# A nanobody interface on an NtrC family response regulator

A histidine stands at the start of a leucine-rich helix in the target, a DNA-binding NtrC family response regulator from Sphingomonas. A nanobody modelled against this helix was mutated stepwise, and each variant was compared with the best design so far, termed the parent. All structures and outcomes were computed, and none was measured.

Target sequence: MPVNQRTVLVVEDDHLILLNARILLENAGLSVLVANDALQALELLDARPEVSALFTDVIMPGPIDGVALAEEVSRRRPDIPVFITSGSPETAQRTLPASASFLPKPYTASQLTSLLVA

Starting nanobody: QVQLVESGGGSVQAGGSLRLSCAASGSISSFDIVGWFRQAPGKEREGVAALITRSGRTYYANSVKGRFTVSLDNAKNTVYLQMNSLKPEDTALYYCAAFNLSGWRFGGGLYNDYWGQGTQVTVSA

Predicted starting complex, target first:
């Protein structure tokens, strides 16, 4: 799928981190949709079939964290890649979904775009 | 159509302070998020500070936390960035930005991004 037809759903509760990620990914030619928690992300995934990738933080408010979100998205949409980011060493030891890729924080623009554009 | 105009940039020695201003031609409180971004030569643009207009809640990059303060003066329709304890790595072109989140409930794209032209901040060692 061409980069300009890819839509990434970015899930992050910190609005500044969210806007940073959106700007970097849009500069790389991707379309971006945003959500502040897992529930909004799942509602958006169902409402927007053009979503072609998930990029989520692990630690978020509410009953569903980013690993649980990634598991649910992998089950609902096994056709899309899932990317998980975290700054916590403790979350690096959790079992990730088999199809998920991990990006530790802090990450550079180059690291983010190389991962999601590839 | 909203225009954002930055001012207050300049050159300062390390440890110094600057205050950036961003005047909006329309009501700044009509946006969901206002804030400041910066771009250093050879680097991607990065968020520095953001403020949620309805709640006043603020967010900062880790590299500036404790040194920079974003604020909003609704009466003057102006967003400020107070920059203290400046370091050479703070050298960048600083942009004011304002955002409305289209389709907030479903997290739709940020269709109404507004950006200023940028103001240069240079911090000498």
């Amino acid at each position: 799928m061409p980069v300009n037809q890819r839509t990434v759903l970015v899930v992050e509760d910190d609005h500044l981190i969210l806007l940073n990620a959106r700007i970097l990914l849009e500069n790389a030619g991707l379309s971006v949709l945003v959500a502040n928690d897992a529930l909004q992300a799942l509602e958006l995934l169902d409402a927007r079939p053009e979503v072609s990738a998930l990029f989520t933080d692990v630690i978020m408010p509410g009953p569903i964290d980013g690993v649980a979100l990634a598991e649910e998205v992998s089950r609902r949409r096994p056709d899309i890649p899932v990317f998980i980011t975290s700054g916590s060493p403790e979350t690096a030891q959790r079992t990730l979904p088999a199809s998920a890729s991990f990006l530790p924080k802090p990450y550079t623009a180059s690291q983010l775009t190389s991962l999601l554009v590839a | 159509q909203v225009q954002l105009v930055e001012s207050g940039g300049g050159s300062v020695q390390a440890g110094g302070s600057l205050r950036l201003s961003c005047a909006a031609s329309g009501s700044i409180s009509s946006f969901d998020i206002v804030g400041w971004f910066r771009q250093a030569p050879g680097k991607e643009r990065e968020g520095v500070a953001a403020l949620i207009t309805r709640s006043g809640r603020t967010y900062y990059a880790n590299s500036v936390k404790g040194r920079f303060t974003v604020s909003l003066d609704n009466a003057k329709n102006t967003v400020y960035l107070q920059m203290n304890s400046l370091k050479p790595e703070d050298t960048a072109l600083y942009y004011c930005a304002a955002f409305n989140l289209s389709g907030w409930r479903f997290g739709g794209g940020l269709y109404n991004d507004y950006w200023g032209q940028g103001t240069q901040v240079t911090v000498s060692a």

Numbering runs sequentially along each chain and follows no antibody scheme. Initially, binder Ile33, Ile52 and Tyr59 surrounded that histidine, target His15. Binder Phe37, Phe99 and Trp115 covered target Leu19 and Ile23 between them, while binder Asp113 formed a salt bridge with target Arg22.

## The helix face and its flanks

G107A and D113N, both in CDR3, made predicted affinity fall sharply. Binder Gly107 had only grazed target Leu33, Val34 and Leu44, whereas Asp113 had supplied a charge for target Arg22 that asparagine lacks. Losing the salt bridge may explain why no reliable pose emerged, although neither mutation was tested alone.

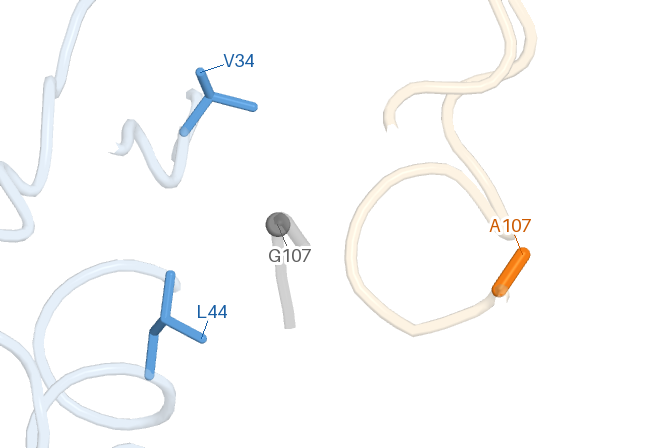
G107A laid onto the parent's pose near target Val34 and Leu44, with the old residue gray, the new orange and the target blue. Each close-up shows one of several predicted models, with close polar atoms joined by dashes; a bond that most other predictions lack is treated as absent in the text.

I33H in CDR1 improved the modelled interface and was carried forward. Histidine kept the isoleucine's packing on target His15 and Leu19 and added a hydrogen bond to His15. That bond plausibly outweighed the loss of contact between binder Phe37 and target Leu19.

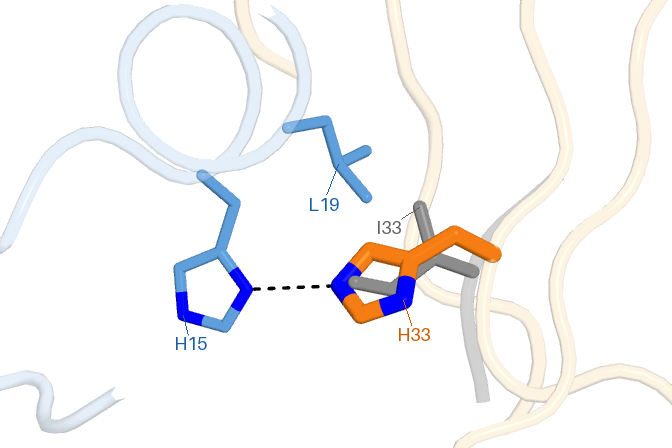
I33H beside target His15 and Leu19.

Y59V in CDR2 was far inferior by the score. Tyrosine had rested against target Asp14 and His15, and with valine the nanobody could not be placed confidently. A short, branched side chain probably could not replace the broad ring.

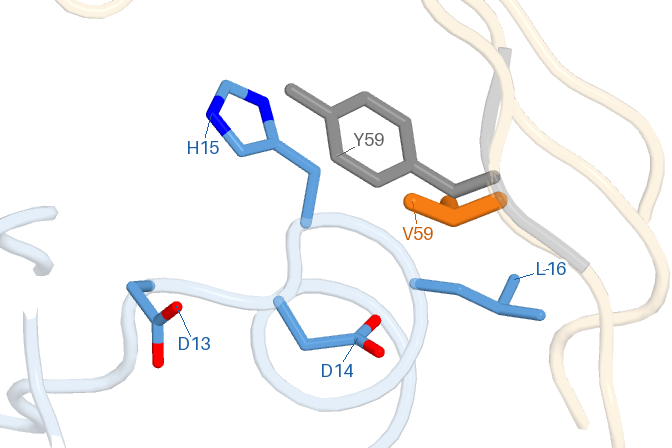
Y59V beside target Asp13, Asp14, His15 and Leu16.

With F31P in CDR1 and Y111F in CDR3, predicted affinity rose, and both entered the parent. Binder position 31 made no lasting contact before or after. Binder Tyr111 had lain against target Leu19, Arg22 and Val34; phenylalanine gave up these contacts, while binder Leu101 settled onto target Leu18, Leu19 and Val34. The gain may reflect better hydrophobic packing by a rearranged CDR3, but cannot be assigned to either mutation.

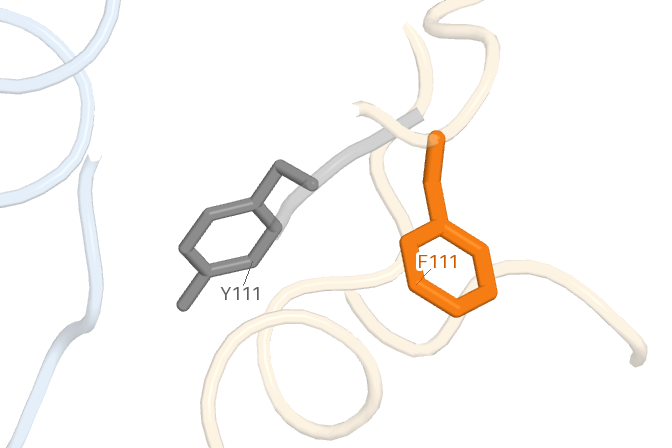
Y111F, with the old binder laid onto the new pose and no target residue near enough to draw.

Y59G with L101H was expected to reduce affinity greatly. Glycine removed the ring beside target Asp14 and His15, and histidine brought polarity to the nonpolar patch of target Leu18, Leu19 and Val34. Either could account for the lack of a dependable pose.

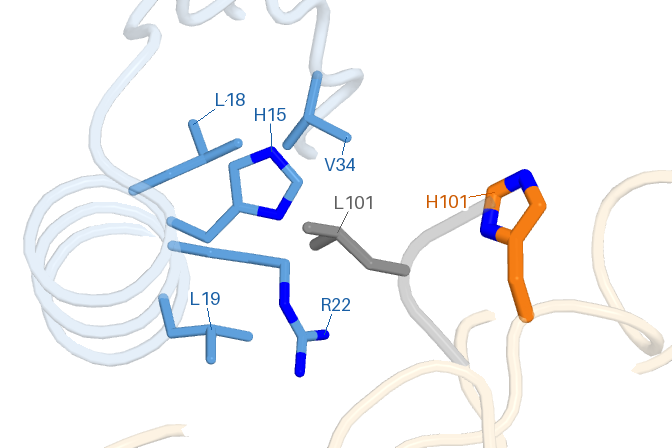
L101H laid onto the parent's pose among target His15, Leu18, Leu19, Arg22 and Val34.

The modelled interface deteriorated badly under Y59Q, R105H and F106Y. In the parent, binder Arg105 had packed against target Val34, and binder Phe106 had skimmed target Arg48. The variant had no clear placement; given the valine result, losing binder Tyr59 was a likely contributor.

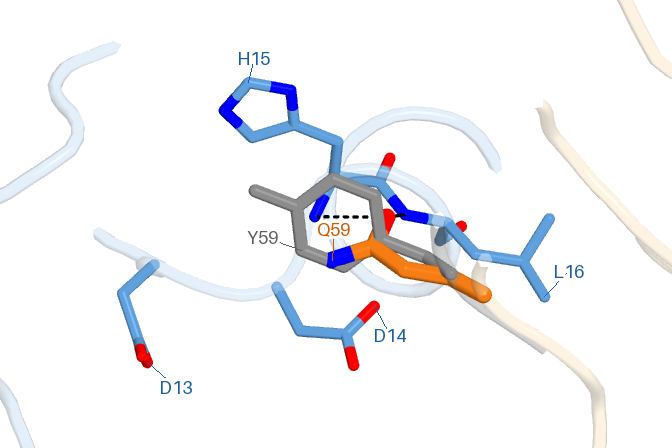
Y59Q near target Asp13 through Leu16.

## CDR3 between the helix and the strand

V34A in CDR1, with W104R and G107S in CDR3, left predicted affinity about level, and the parent was retained. Binder Trp104 had touched target Arg22 and Glu26, while arginine touched only Glu26. Binder Ala34 and Ser107 made no steady contact. A new backbone hydrogen bond from binder Asn100 to target Arg22 perhaps offset the lost packing of binder Ala50 on target Leu16.

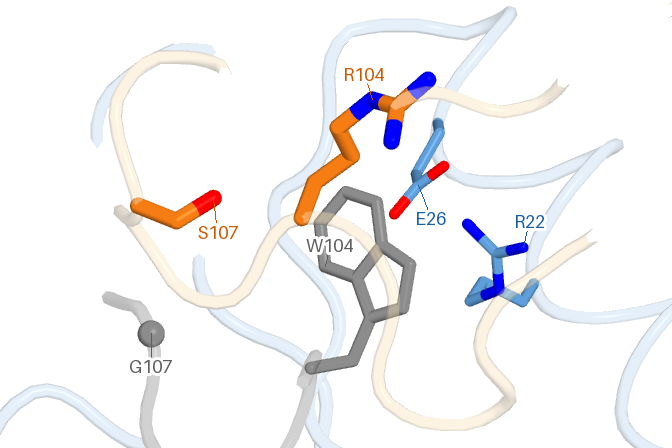
W104R and G107S near target Arg22 and Glu26, with the old binder laid onto the new pose.

F99Y, L101F and L110N together were markedly inferior by the score. Binder Phe99 had covered target Leu19 and Ile23, next to the patch held by binder Leu101, while binder Leu110 had no regular partner. An added hydroxyl or a bulkier ring may have disturbed this nonpolar packing, but no trustworthy pose was available to show it.

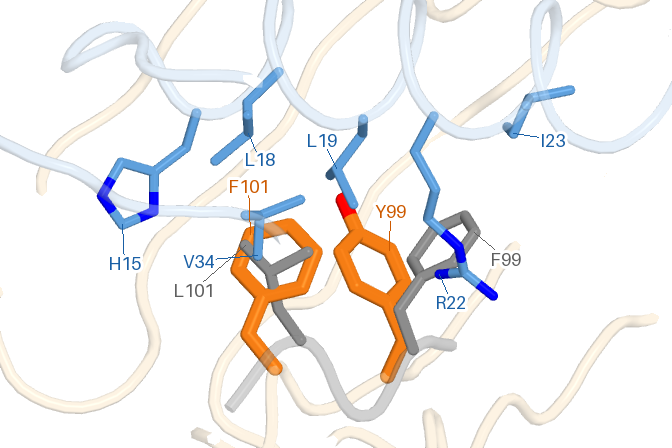
L101F and F99Y among target His15, Leu18, Leu19, Arg22, Ile23 and Val34.

V34A and W104R, this time with G109Q, were expected to enhance affinity, and all three were kept. Binder Arg104 now formed a salt bridge with target Glu26 and lay against target Arg22 despite their like charges. Binder positions 34 and 109 remained without steady contacts, and binder Ala50 again left target Leu16. The salt bridge may have helped, but the earlier neutral result suggests that it depended on the loop sequence at 107 and 109.

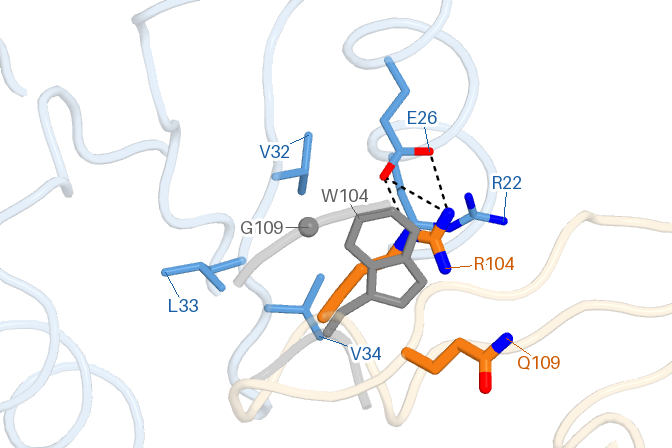
W104R and G109Q with target Arg22, Glu26, Val32, Leu33 and Val34.

L101K alone caused a steep fall in predicted affinity. Leucine had packed against target Leu18 and Leu19, and lysine left the pose unresolved, probably because burying a charge against hydrocarbon is costly.

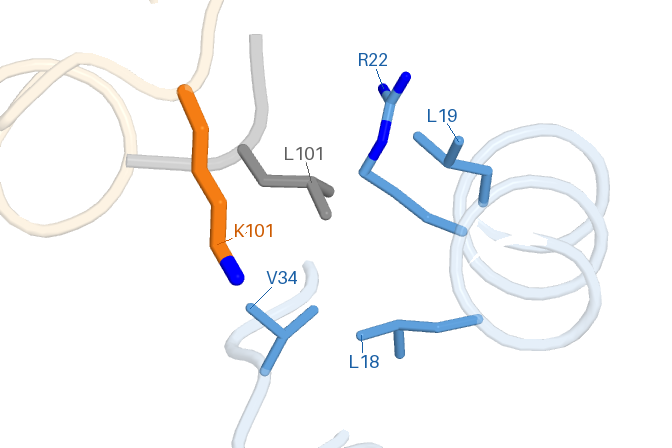
L101K laid onto the parent's pose near target Leu18, Leu19, Arg22 and Val34.

## Around target His15 and Arg22

A50N and Y59S in CDR2 made the modelled interface deteriorate severely. Binder Ala50 had sat at the fringe of target Leu16 and Leu19, where a polar amide may fit poorly. Serine also lacked the ring that had met target Asp14 and His15, and no convincing pose remained.

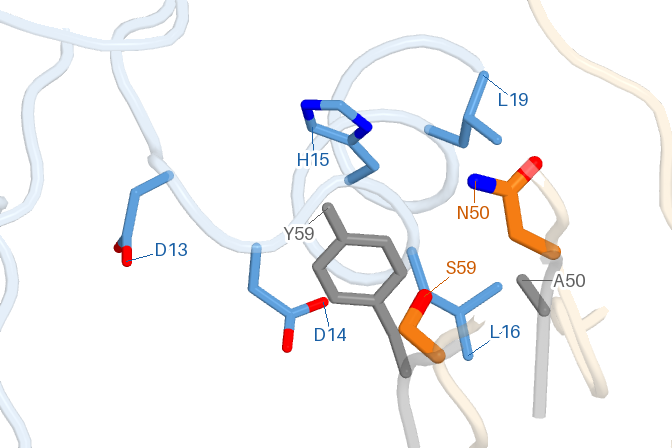
Y59S and A50N near target Asp13 through Leu16 and Leu19.

Predicted affinity fell far below the parent's with Y59K and D113A. Lysine might in principle pair with target Asp14, but no reliable pose supported this. The variant had given up both the tyrosine packing and the salt bridge to target Arg22.

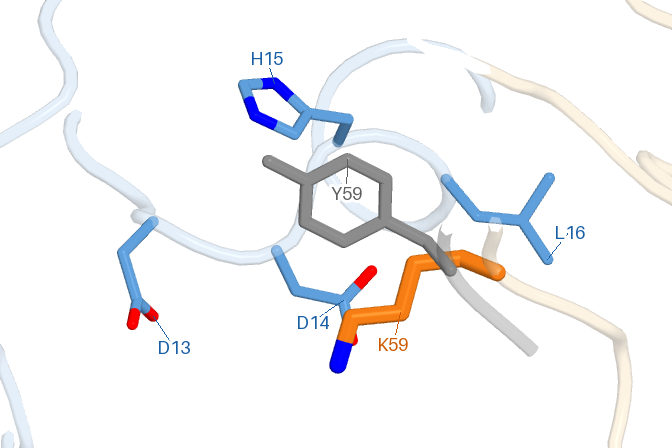
Y59K beside target Asp13 through Leu16.

The combination of Y59F, N100I and D113S was also far inferior by the score. Binder Asn100 had only brushed target Arg22, while serine removed the charge paired with that arginine. Placement became uncertain although position 59 kept a ring, but the accompanying mutations left the importance of the tyrosine hydroxyl unknown.

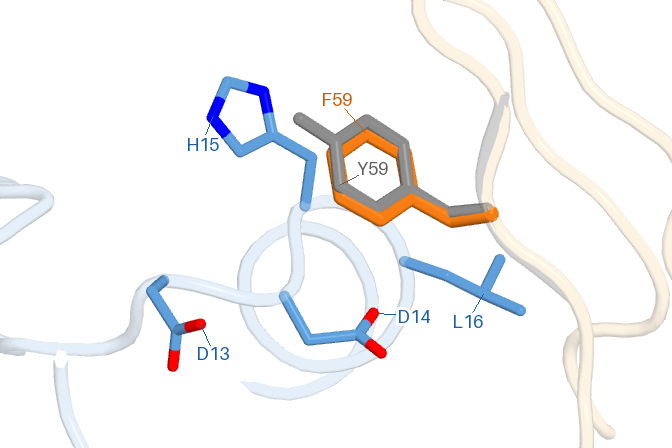
Y59F laid onto the parent's pose near target Asp13 through Leu16.

F99Y with R104F was expected to reduce affinity substantially. Phenylalanine could not maintain the salt bridge to target Glu26, and tyrosine again added a hydroxyl near target Leu19 and Ile23. No secure pose formed, and the two effects could not be separated.

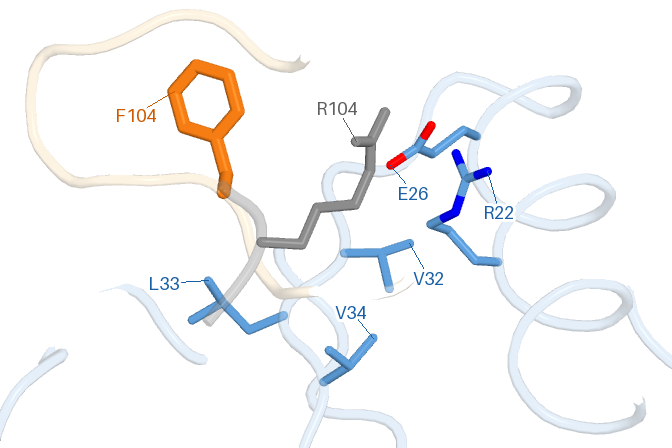
R104F laid onto the parent's pose near target Arg22, Glu26 and Val32 through Val34.

H33V and L110N lowered predicted affinity sharply. The nanobody adopted a different pose, in which its Val33 met target Ile23, giving up the hydrogen bond to target His15 and the packing on His15 and Leu19. Binder position 110 had no steady contact in either model, making the lost histidine the likelier cause.

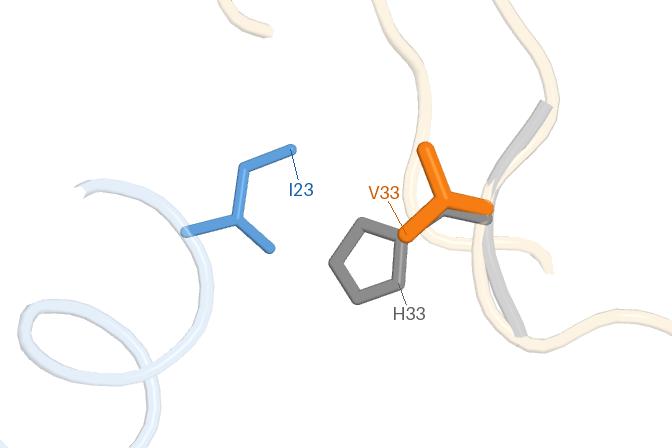
H33V near target Ile23, with the old binder laid onto the new pose.

With Y59L alone, the modelled interface deteriorated greatly. Like valine, leucine yielded no dependable pose, suggesting that hydrophobicity was insufficient against target Asp14 and His15 and that tyrosine's shape or hydroxyl mattered.

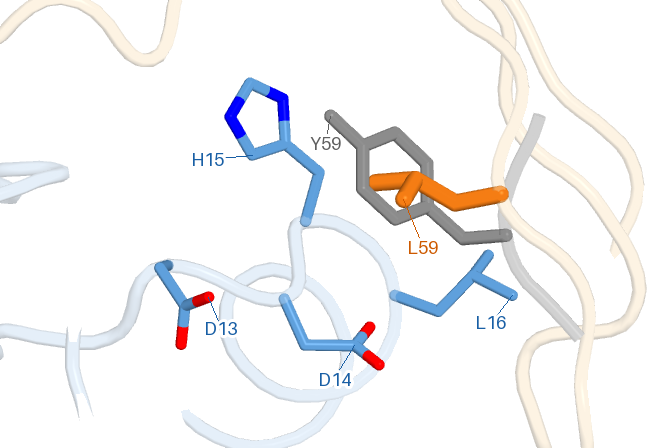
Y59L beside target Asp13 through Leu16.

## The strand and the neighbouring helix

F99L and F106L in CDR3 were superior by the score and joined the parent. Binder Leu99 preserved the packing on target Leu19 and Ile23. Where binder Phe106 had scarcely reached target Arg48, leucine nestled against target Leu44, Ala47 and Arg48. Binder Ala50 regained target Leu16, and binder Arg104 added contacts with target Val32 and Val34. The wider footprint plausibly explained the gain, though neither mutation was isolated.

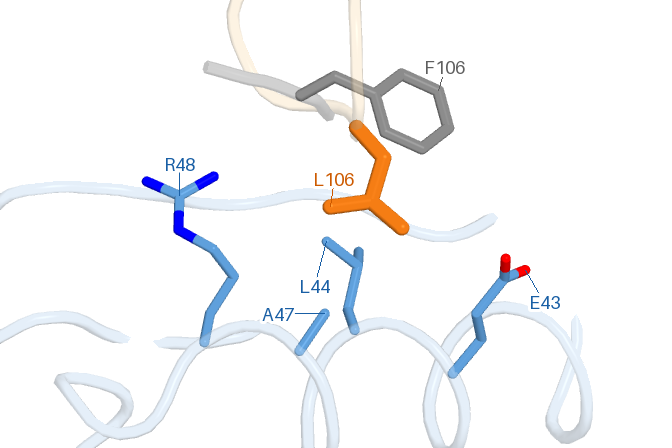
F106L beside target Glu43, Leu44, Ala47 and Arg48.

L101V with R104A produced a large fall in predicted affinity. Valine kept target Val34 but lost target His15, Leu18 and Leu19. Alanine retained none of the arginine's contacts, including the salt bridge to target Glu26 and a backbone hydrogen bond with target Val34. Binder Leu99 also left target Ile23, and binder Arg105 left target Val34 and Asn36, suggesting that shorter side chains loosened much of CDR3.

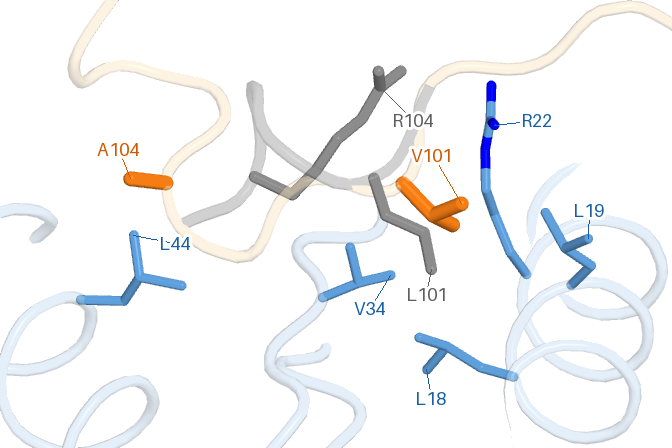
R104A and L101V near target Leu18, Leu19, Arg22, Val34 and Leu44, with the old binder laid onto the new pose.

## The whole interface

The best design carried F31P, I33H, V34A, F99L, W104R, F106L, G109Q and Y111F. It was far superior to the starting nanobody by the score, and its interface was predicted with confidence.

Final nanobody: QVQLVESGGGSVQAGGSLRLSCAASGSISSPDHAGWFRQAPGKEREGVAALITRSGRTYYANSVKGRFTVSLDNAKNTVYLQMNSLKPEDTALYYCAALNLSGRRLGGQLFNDYWGQGTQVTVSA

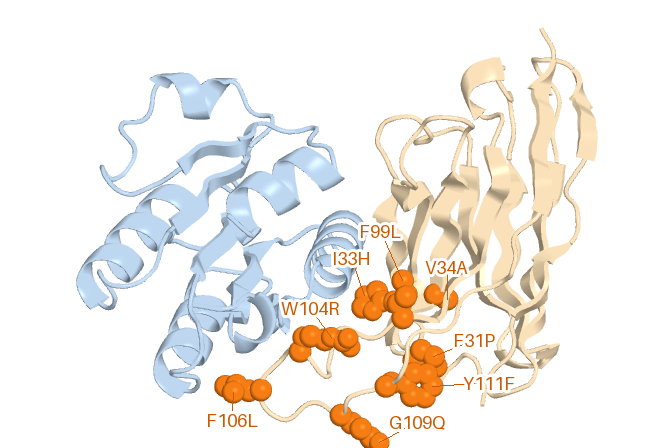
The final complex, with the target pale blue, the binder pale orange and side chains that differ from the start as orange spheres.

Around target His15, the predictions favored a hydrogen-bonding histidine at binder position 33 and tyrosine at 59. They favored leucines at binder positions 99 and 101 over the nonpolar surface of target Leu18, Leu19, Ile23 and Val34, although phenylalanine also fitted at 99. Another leucine at 106 extended the interface to target Leu44 and Ala47. The preferred charges were complementary, with binder Arg104 facing target Glu26 and binder Asp113 facing target Arg22.

The predictions argued most directly against aliphatic replacements for binder Tyr59 and lysine at 101. Evidence from combined mutations also discouraged valine at 33, tyrosine at 99, a smaller or aromatic residue at 101, and removal of either salt bridge.